The target is an MmcB family DNA repair protein from Lactobacillaceae, possibly a single domain of it.

Target sequence: MKTALTKEIELALIYSTKSKKGVYGALEVTPTKTSYGPGYERCDYVTFGSNSEIVCYEIKVSISDFESKNKQTYLGDKNYLVIPKKLLDDVRKTHKLRSGIGIISYDCGTFKIEKRCSRRNVNISERVALLEGIARAACRELEK

Starting nanobody, numbered sequentially along the chain: EVQLVESGGGLVQAGGSLRLSCVASGIGEDTPLNAWYRQPPGNERDWVATIWEDVQVEADSVKGRFTVSRDNAKNTLYLQMNSLEPEDTATYYCWDQAKQIWGQGTLVTVSS

This is the structural model for those sequences.
């Protein structure tokens, strides 16, 4: 069951990214080829658009959620952890976020990049799996 | 110039209800007036509820008791607060995310 804050941050992400020309997003994306691979289940929010760039966002709203044994979901060209601003110092103190993963804070409907991500090479097989996952997520929304 | 004006606060006994209103004045663009926050005495501002287009989200601490709504014809955001508890005591602010402005706040005090 998602917390209300998680849902709020998801909606805020959708709102902020849908305003960008040519950018599309989907929630709860599970890449087809990595669904059964080591440790990957789903990405909370994924966008794709300009220059075929895929961005994955993982939302954590508590330190215990951040520290749990979550499977890796950072499969995009760019990958961000998204957290409430109040959690930022606690997350940094853990030193558990991999280098290369960015941090975006959420406060009062506003996102701020606290740490820039590194661009990652996504091979064609991974890209197809992500796009298939996005398509399945979109079809799921149509059935509602 | 756009101003947000909250109203409807006051003193109420536990178990009671209040309805807060937030009216945007001035010439507005297609910018939604969309969220309620509150600041309890001596504490930081906490999110209460948001309306994104036609989707409402209320914080878990107020779920089932508070309902956010909007009347676009009147440029008014509402917060219906039922089953009030002393921990709901706070100054309540409305927020316009697109214009990045706060209202001046309306005080709600819930006595036991």
């Amino acid at each position: 069951m998602k917390t209300a804050l998680t849902k709020e941050i998801e909606l805020a992400l959708i709102y902020s990214t849908k305003s960008k020309k040519g950018v599309y997003g989907a929630l709860e994306v599970t890449p087809t080829k990595t669904s059964y691979g080591p440790g990957y289940e789903r990405c909370d929010y994924v966008t794709f658009g300009s220059n075929s760039e895929i961005v994955c966002y993982e939302i954590k709203v508590s330190i215990s959620d951040f520290e749990s044994k979550n499977k890796q979901t950072y499969l995009g060209d760019k990958n961000y952890l998204v957290i409430p601003k109040k959690l930022l110092d606690d997350v940094r103190k853990t030193h558990k976020l991999r280098s290369g993963i960015g941090i975006i804070s959420y406060d009062c409907g506003t996102f701020k990049i606290e740490k820039r991500c590194s661009r990652r090479n996504v091979n064609i097989s991974e890209r197809v799996a992500l796009l298939e996952g996005i398509a399945r997520a979109a079809c799921r929304e149509l059935e509602k | 110039e756009v101003q947000l004006v909250e109203s409807g606060g006051g003193l109420v006994q536990a178990g009671g209800s209040l309805r807060l209103s937030c009216v945007a004045s001035g010439i507005g663009e297609d910018t939604p007036l969309n969220a309620w926050y509150r600041q309890p005495p001596g504490n930081e501002r906490d999110w209460v509820a948001t309306i994104w287009e036609d989707v409402q989200v209320e914080a878990d601490s107020v779920k089932g008791r508070f309902t956010v709504s909007r009347d676009n014809a009147k440029n008014t955001l509402y917060l219906q607060m039922n089953s009030l508890e002393p921990e709901d005591t706070a100054t309540y602010y409305c927020w316009d995310q697109a214009k990045q402005i706060w209202g001046q706040g309306t005080l709600v005090t819930v006595s036991s």

Every structure here is computed, and every effect comes from comparing modelled interfaces rather than from measurement.

What happens when the nanobody takes two CDR2 swaps, T50S and V55P? Its Thr50 hydrogen-bonds to the target's Glu8, and its Val55 rests against the target's Leu11. The predicted effect is strongly negative, and no reliable pose emerges. Serine keeps the hydroxyl but loses a methyl group, while proline constrains the backbone; either could be responsible.

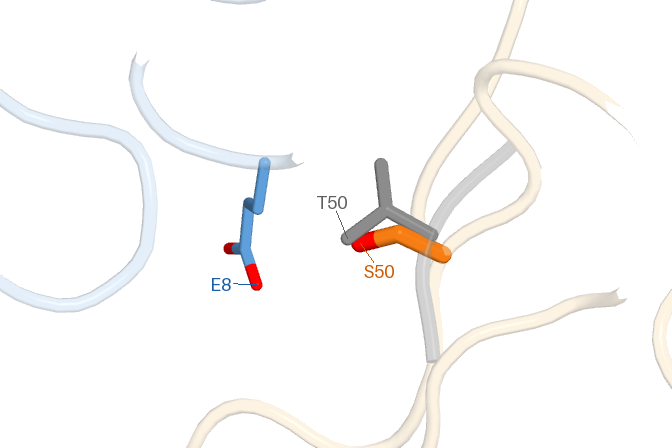
T50S beside the target's Glu8, with the old side chain gray, the new one orange and target residues blue. These views use one predicted model apiece and draw its polar contacts as dashes; the text follows the consensus of the predictions, so the two can differ.

How does T50S fare alongside P32D, A59G and Q100L? In the binder, Pro32 has no stable contact, Ala59 grazes the target's Ala4, and Gln100 hydrogen-bonds to the target's Thr110. Predicted affinity is much lower, with no convincing placement. Leucine cannot make glutamine's side-chain hydrogen bonds, and T50S is again suspect, but neither is isolated.

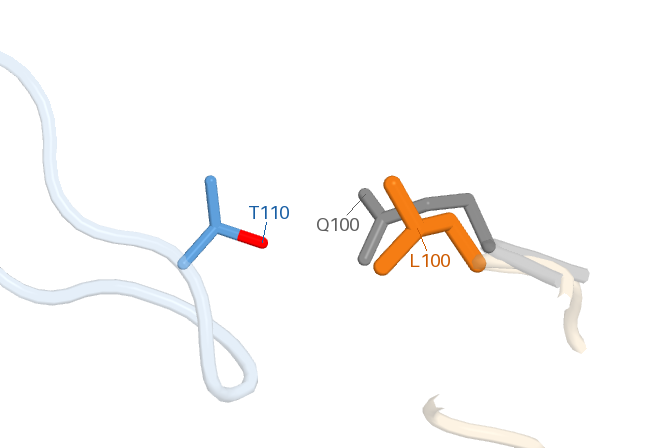
Q100L beside the target's Thr110.

What does T31D do alone, at a CDR1 threonine with no lasting target contact? The predicted effect is sharply negative, and the complex becomes uncertain. The contacts offer no explanation.

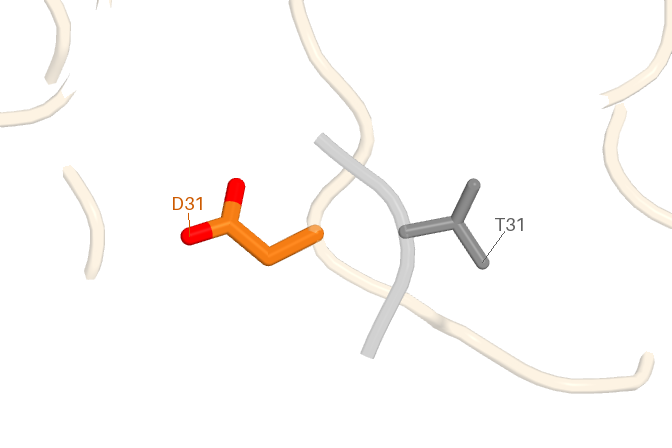
T31D, with no target residue near enough to draw.

What about W52F, E53D, V57Y and Q100R together? The binder's Trp52 lies against the target's Leu11 and Tyr15, Glu53 brushes its Lys18, Val57 covers its Ala4 and Lys7, and Gln100 bonds to its Thr110. This mutant has far lower predicted affinity and no dependable pose. Tyrosine may be too large for valine's place against the target helix, though any of the swaps could contribute.

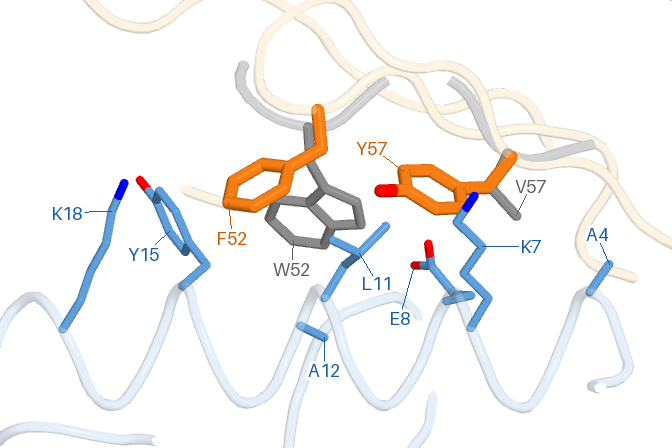
W52F and V57Y, with target residues including Ala4, Lys7, Leu11 and Tyr15.

Where does the combination of L33F, W52S, V55Q and Q56T lead? The binder's Leu33 and Gln56 make no consistent contact, while Trp52 and Val55 share the target's Leu11, with Trp52 also on its Tyr15. Predicted affinity is higher, and this mutant becomes the incumbent, the design that later swaps build on.

Phe33 in CDR1 now packs against the target's Leu11, Ala12 and Tyr15. The binder's Thr31 also reaches that tyrosine and Gln55 keeps the leucine contact, while Ser52 and Thr56 have no steady partner. A plausible reading is that phenylalanine takes over the hydrophobic patch that tryptophan vacates, although the credit belongs to the whole set.

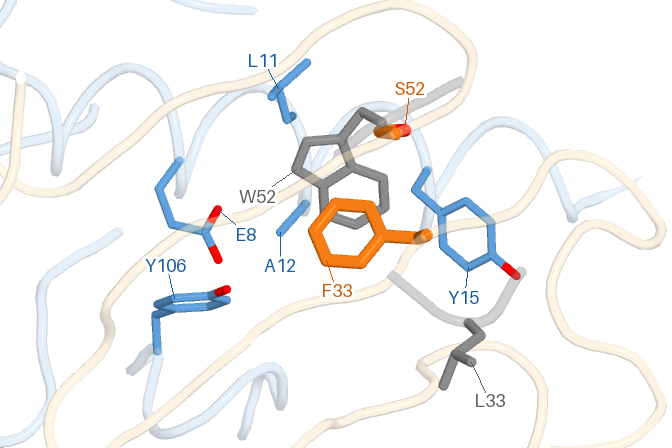
L33F and W52S, with target residues including Leu11, Ala12 and Tyr15.

How does the incumbent respond to P32V and V57K? Its Pro32 just brushes the target's Tyr15, and its Val57 sits against the target's Ala4, Lys7 and Glu8. The predicted effect is heavily negative, leaving no trustworthy pose. A long, charged lysine may fit poorly where a compact valine lay, but the loss of proline's rigidity could also matter.

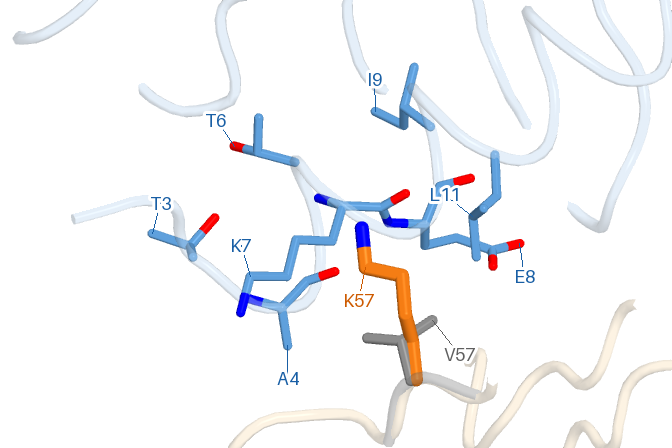
V57K, with target residues including Ala4, Lys7 and Glu8.

What follows from F33W, Q55F, E58D and A98G? The binder's Phe33 covers the target's Leu11, Ala12 and Tyr15, and Gln55 meets its Leu11; Glu58 and Ala98 only skim its Ala4 and Tyr15, respectively. Predicted affinity drops steeply, and the binder cannot be placed with confidence. Two enlarged side chains may crowd the same patch.

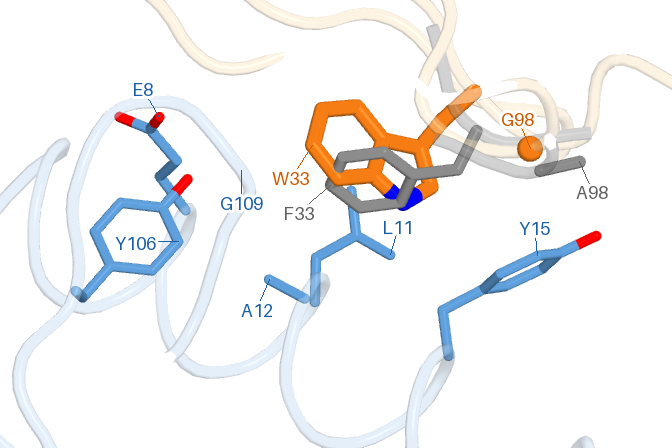
F33W and A98G, with target residues including Leu11, Ala12 and Tyr15.

And V57E alone, at the valine that touches the target's Ala4, Lys7 and Glu8? The predicted effect is large and negative, again without a credible pose. Glutamate might pair with Lys7, but it also brings like charge near Glu8. Since mutants carrying tyrosine or lysine here also fare badly, the likelier general lesson is that this spot suits a small, nonpolar side chain.

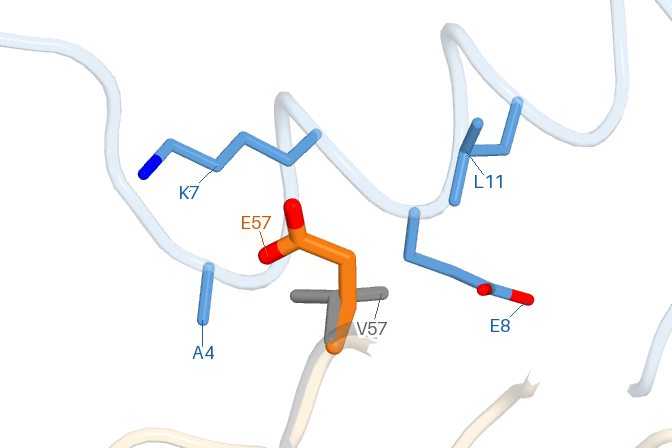
V57E beside the target's Ala4, Lys7, Glu8 and Leu11.

What happens when T31D is paired with P32R? In the incumbent, Thr31 leans on the target's Tyr15 and Pro32 grazes it. The predicted effect is positive, and both swaps are carried forward.

Asp31 keeps the tyrosine contact and forms a salt bridge with the target's Lys18, as the binder's Glu53 loses its own bridge to that lysine. Arg32 still only grazes Tyr15. T31D alone was harmful in the starting design, so its value seems to depend on context: the earlier swaps, the removal of proline, or both may bring the carboxylate within reach.

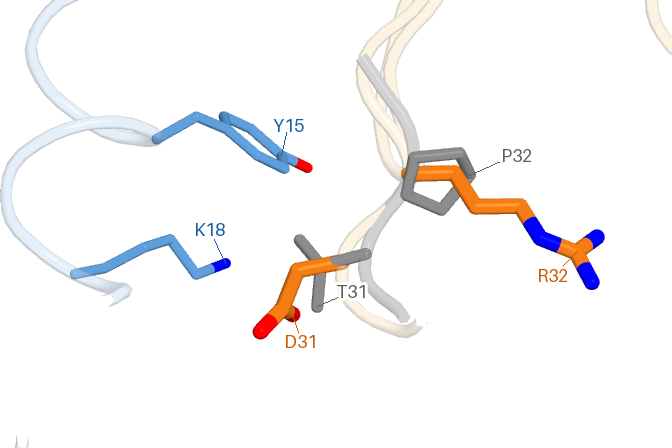
T31D and P32R beside the target's Tyr15 and Lys18.

What does E53G do, given that the binder's Glu53 makes a backbone hydrogen bond to the target's Tyr15? Predicted affinity is about the same, so the incumbent stays. Gly53 has no steady contact, and the binder's Asp31 and Ser52 slip off Tyr15. In exchange, its Gln97 picks up that tyrosine and the backbone of the target's Gly109, and its Val57 gains the target's Glu8. The gains and losses apparently cancel.

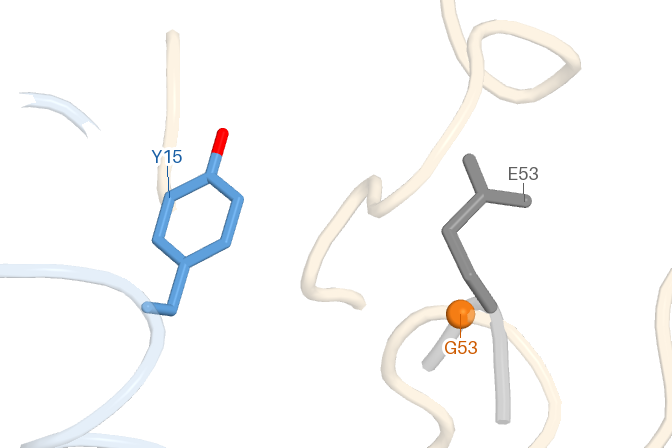
E53G beside the target's Tyr15.

How do R32G and S52V compare? The incumbent's Arg32 skims the target's Tyr15, and its Ser52 now nestles against the target's Leu11 and Tyr15. The predicted effect is neutral, and neither swap is kept. Both new residues preserve those contacts, suggesting that valine fits at 52. The salt bridge to the target's Lys18 passes from Asp31 back to Glu53, and small gains at the binder's Val57 and Asp60 may offset packing lost at Asp31 and Phe33.

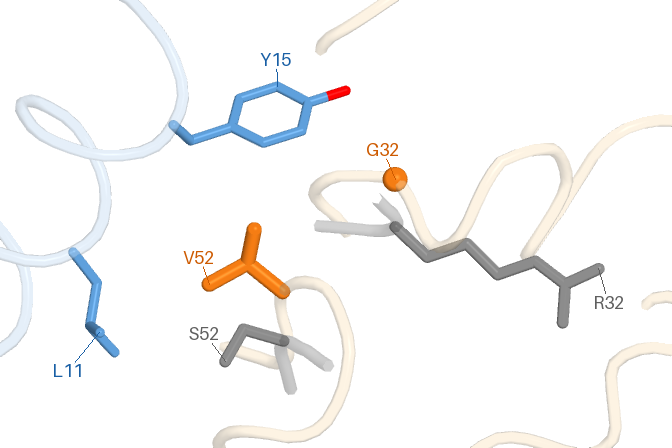
S52V and R32G beside the target's Leu11 and Tyr15.

What if S52G removes the side chain that meets the target's Leu11 and Tyr15? Predicted affinity is lower. Gly52 holds neither contact, so even a serine seems to fill useful space, and glycine may also loosen the loop.

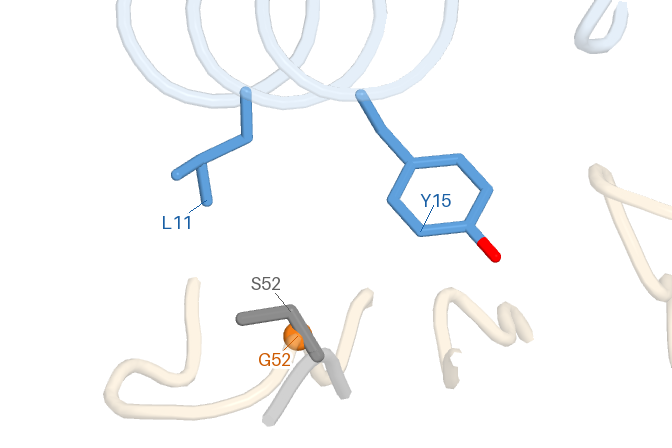
S52G beside the target's Leu11 and Tyr15.

What if S52D puts a carboxylate against those same two target residues? The predicted effect is strongly negative, and the pose moves. Asp52 touches only the target's Leu11, the binder's Phe33 loses that leucine, and its Asp31 leaves the target's Tyr15 and Lys18. Burying a charge on this largely nonpolar patch is probably costly.

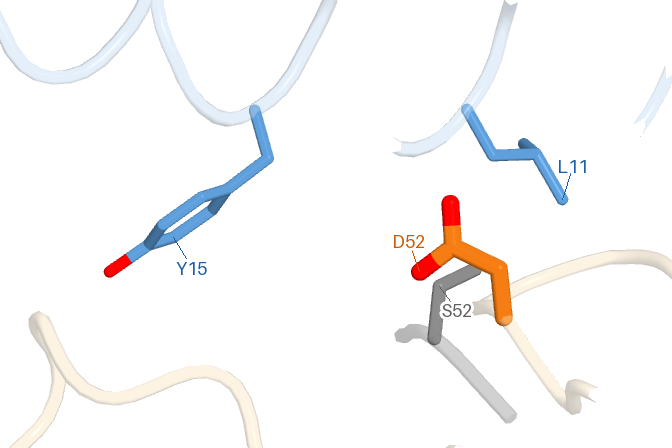
S52D beside the target's Leu11 and Tyr15.

How does CDR2 take T50Y, S52L, D54V and V57Q? Its Thr50 bonds to and packs against the target's Glu8, Ser52 meets the target's Leu11 and Tyr15, Asp54 brushes that tyrosine, and Val57 covers the target's Ala4 and Lys7. Predicted affinity falls a long way, and no pose is reliable. Three close-fitting residues grow at once, so crowding is a reasonable guess.

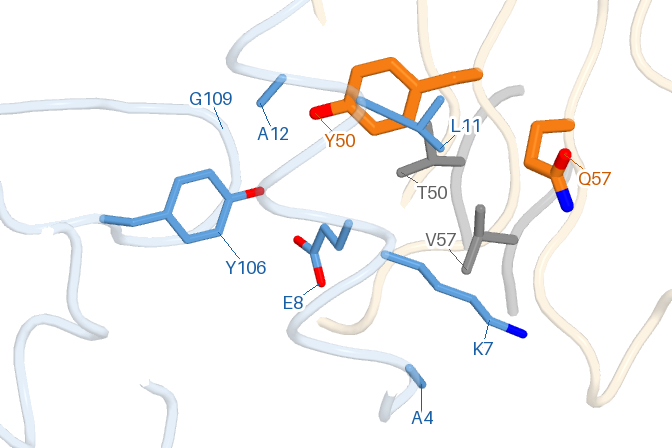
T50Y and V57Q, with target residues including Ala4, Lys7 and Glu8.

What comes of R32F, E53R, Q55F and A59G? The binder's Arg32 grazes the target's Tyr15 and Glu53 bonds to it through the backbone, while Gln55 touches the target's Leu11 and Ala59 skims its Ala4. The predicted effect is severely negative.

Of the four new residues, only Phe55 holds a contact. The framework's Tyr37 trades the target's Gly109 backbone for its Glu8, and Asp31 loses the target's Tyr15 and Lys18. Arg53 may be repelled by that lysine, though the swaps cannot be separated.

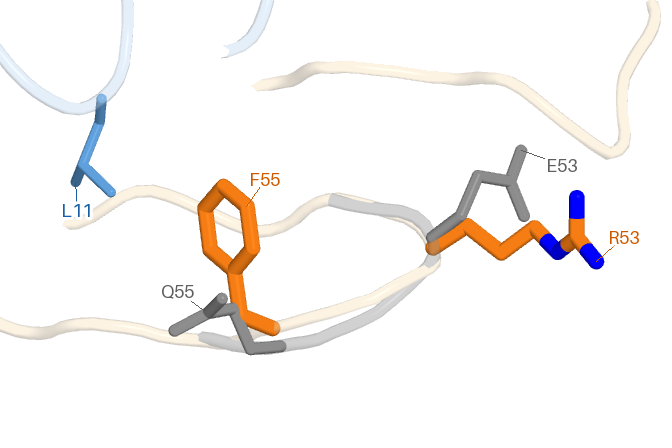
Q55F and E53R, with the target's Leu11.

What does Q100K do in CDR3, where the incumbent's glutamine only brushes the target's Gly109 and Thr110? Predicted affinity is higher, and the swap is kept. Lys100 has no steady target contact, so the contacts do not explain the gain.

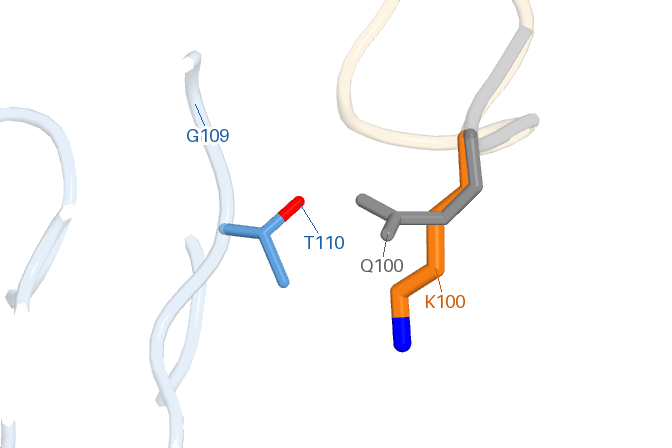
Q100K beside the target's Gly109 and Thr110.

This mutant is the best overall, carrying T31D, P32R, L33F, W52S, V55Q, Q56T and Q100K. Its predicted affinity is far higher than the starting design's, although the modelled interface is only moderately confident.

Final nanobody: EVQLVESGGGLVQAGGSLRLSCVASGIGEDDRFNAWYRQPPGNERDWVATISEDQTVEADSVKGRFTVSRDNAKNTLYLQMNSLEPEDTATYYCWDQAKKIWGQGTLVTVSS

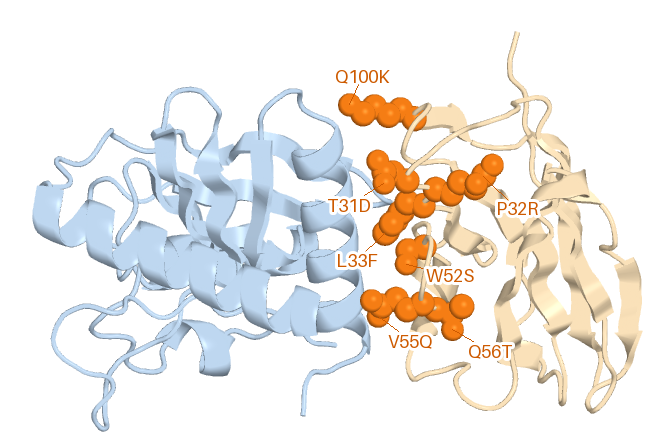
The final complex, with the target pale blue, the binder pale orange and side chains that differ from the start as orange spheres.

The predictions favor a binder that covers the target's helix from Ala4 to Lys18. They favor an aromatic Phe33 on the target's Leu11, Ala12 and Tyr15, with a small, uncharged serine or valine at binder position 52 and Gln55 alongside. An acidic residue, Asp31 when its surroundings allow, pairs with the target's Lys18. Further along, Thr50 offers a hydroxyl to the target's Glu8, while compact Val57 and the framework's Trp47 cover its Ala4. The framework's Tyr37, Arg45 and Trp102 pack against Cys108 in a target loop, and lysine is preferred to glutamine at binder position 100.

The clearest things to avoid are aspartate or glycine at 52 and glutamate at 57. Replacing Thr50, enlarging Phe33 or Val57, and placing phenylalanine at 55 also look unfavorable, though that evidence comes only from mutants with several swaps.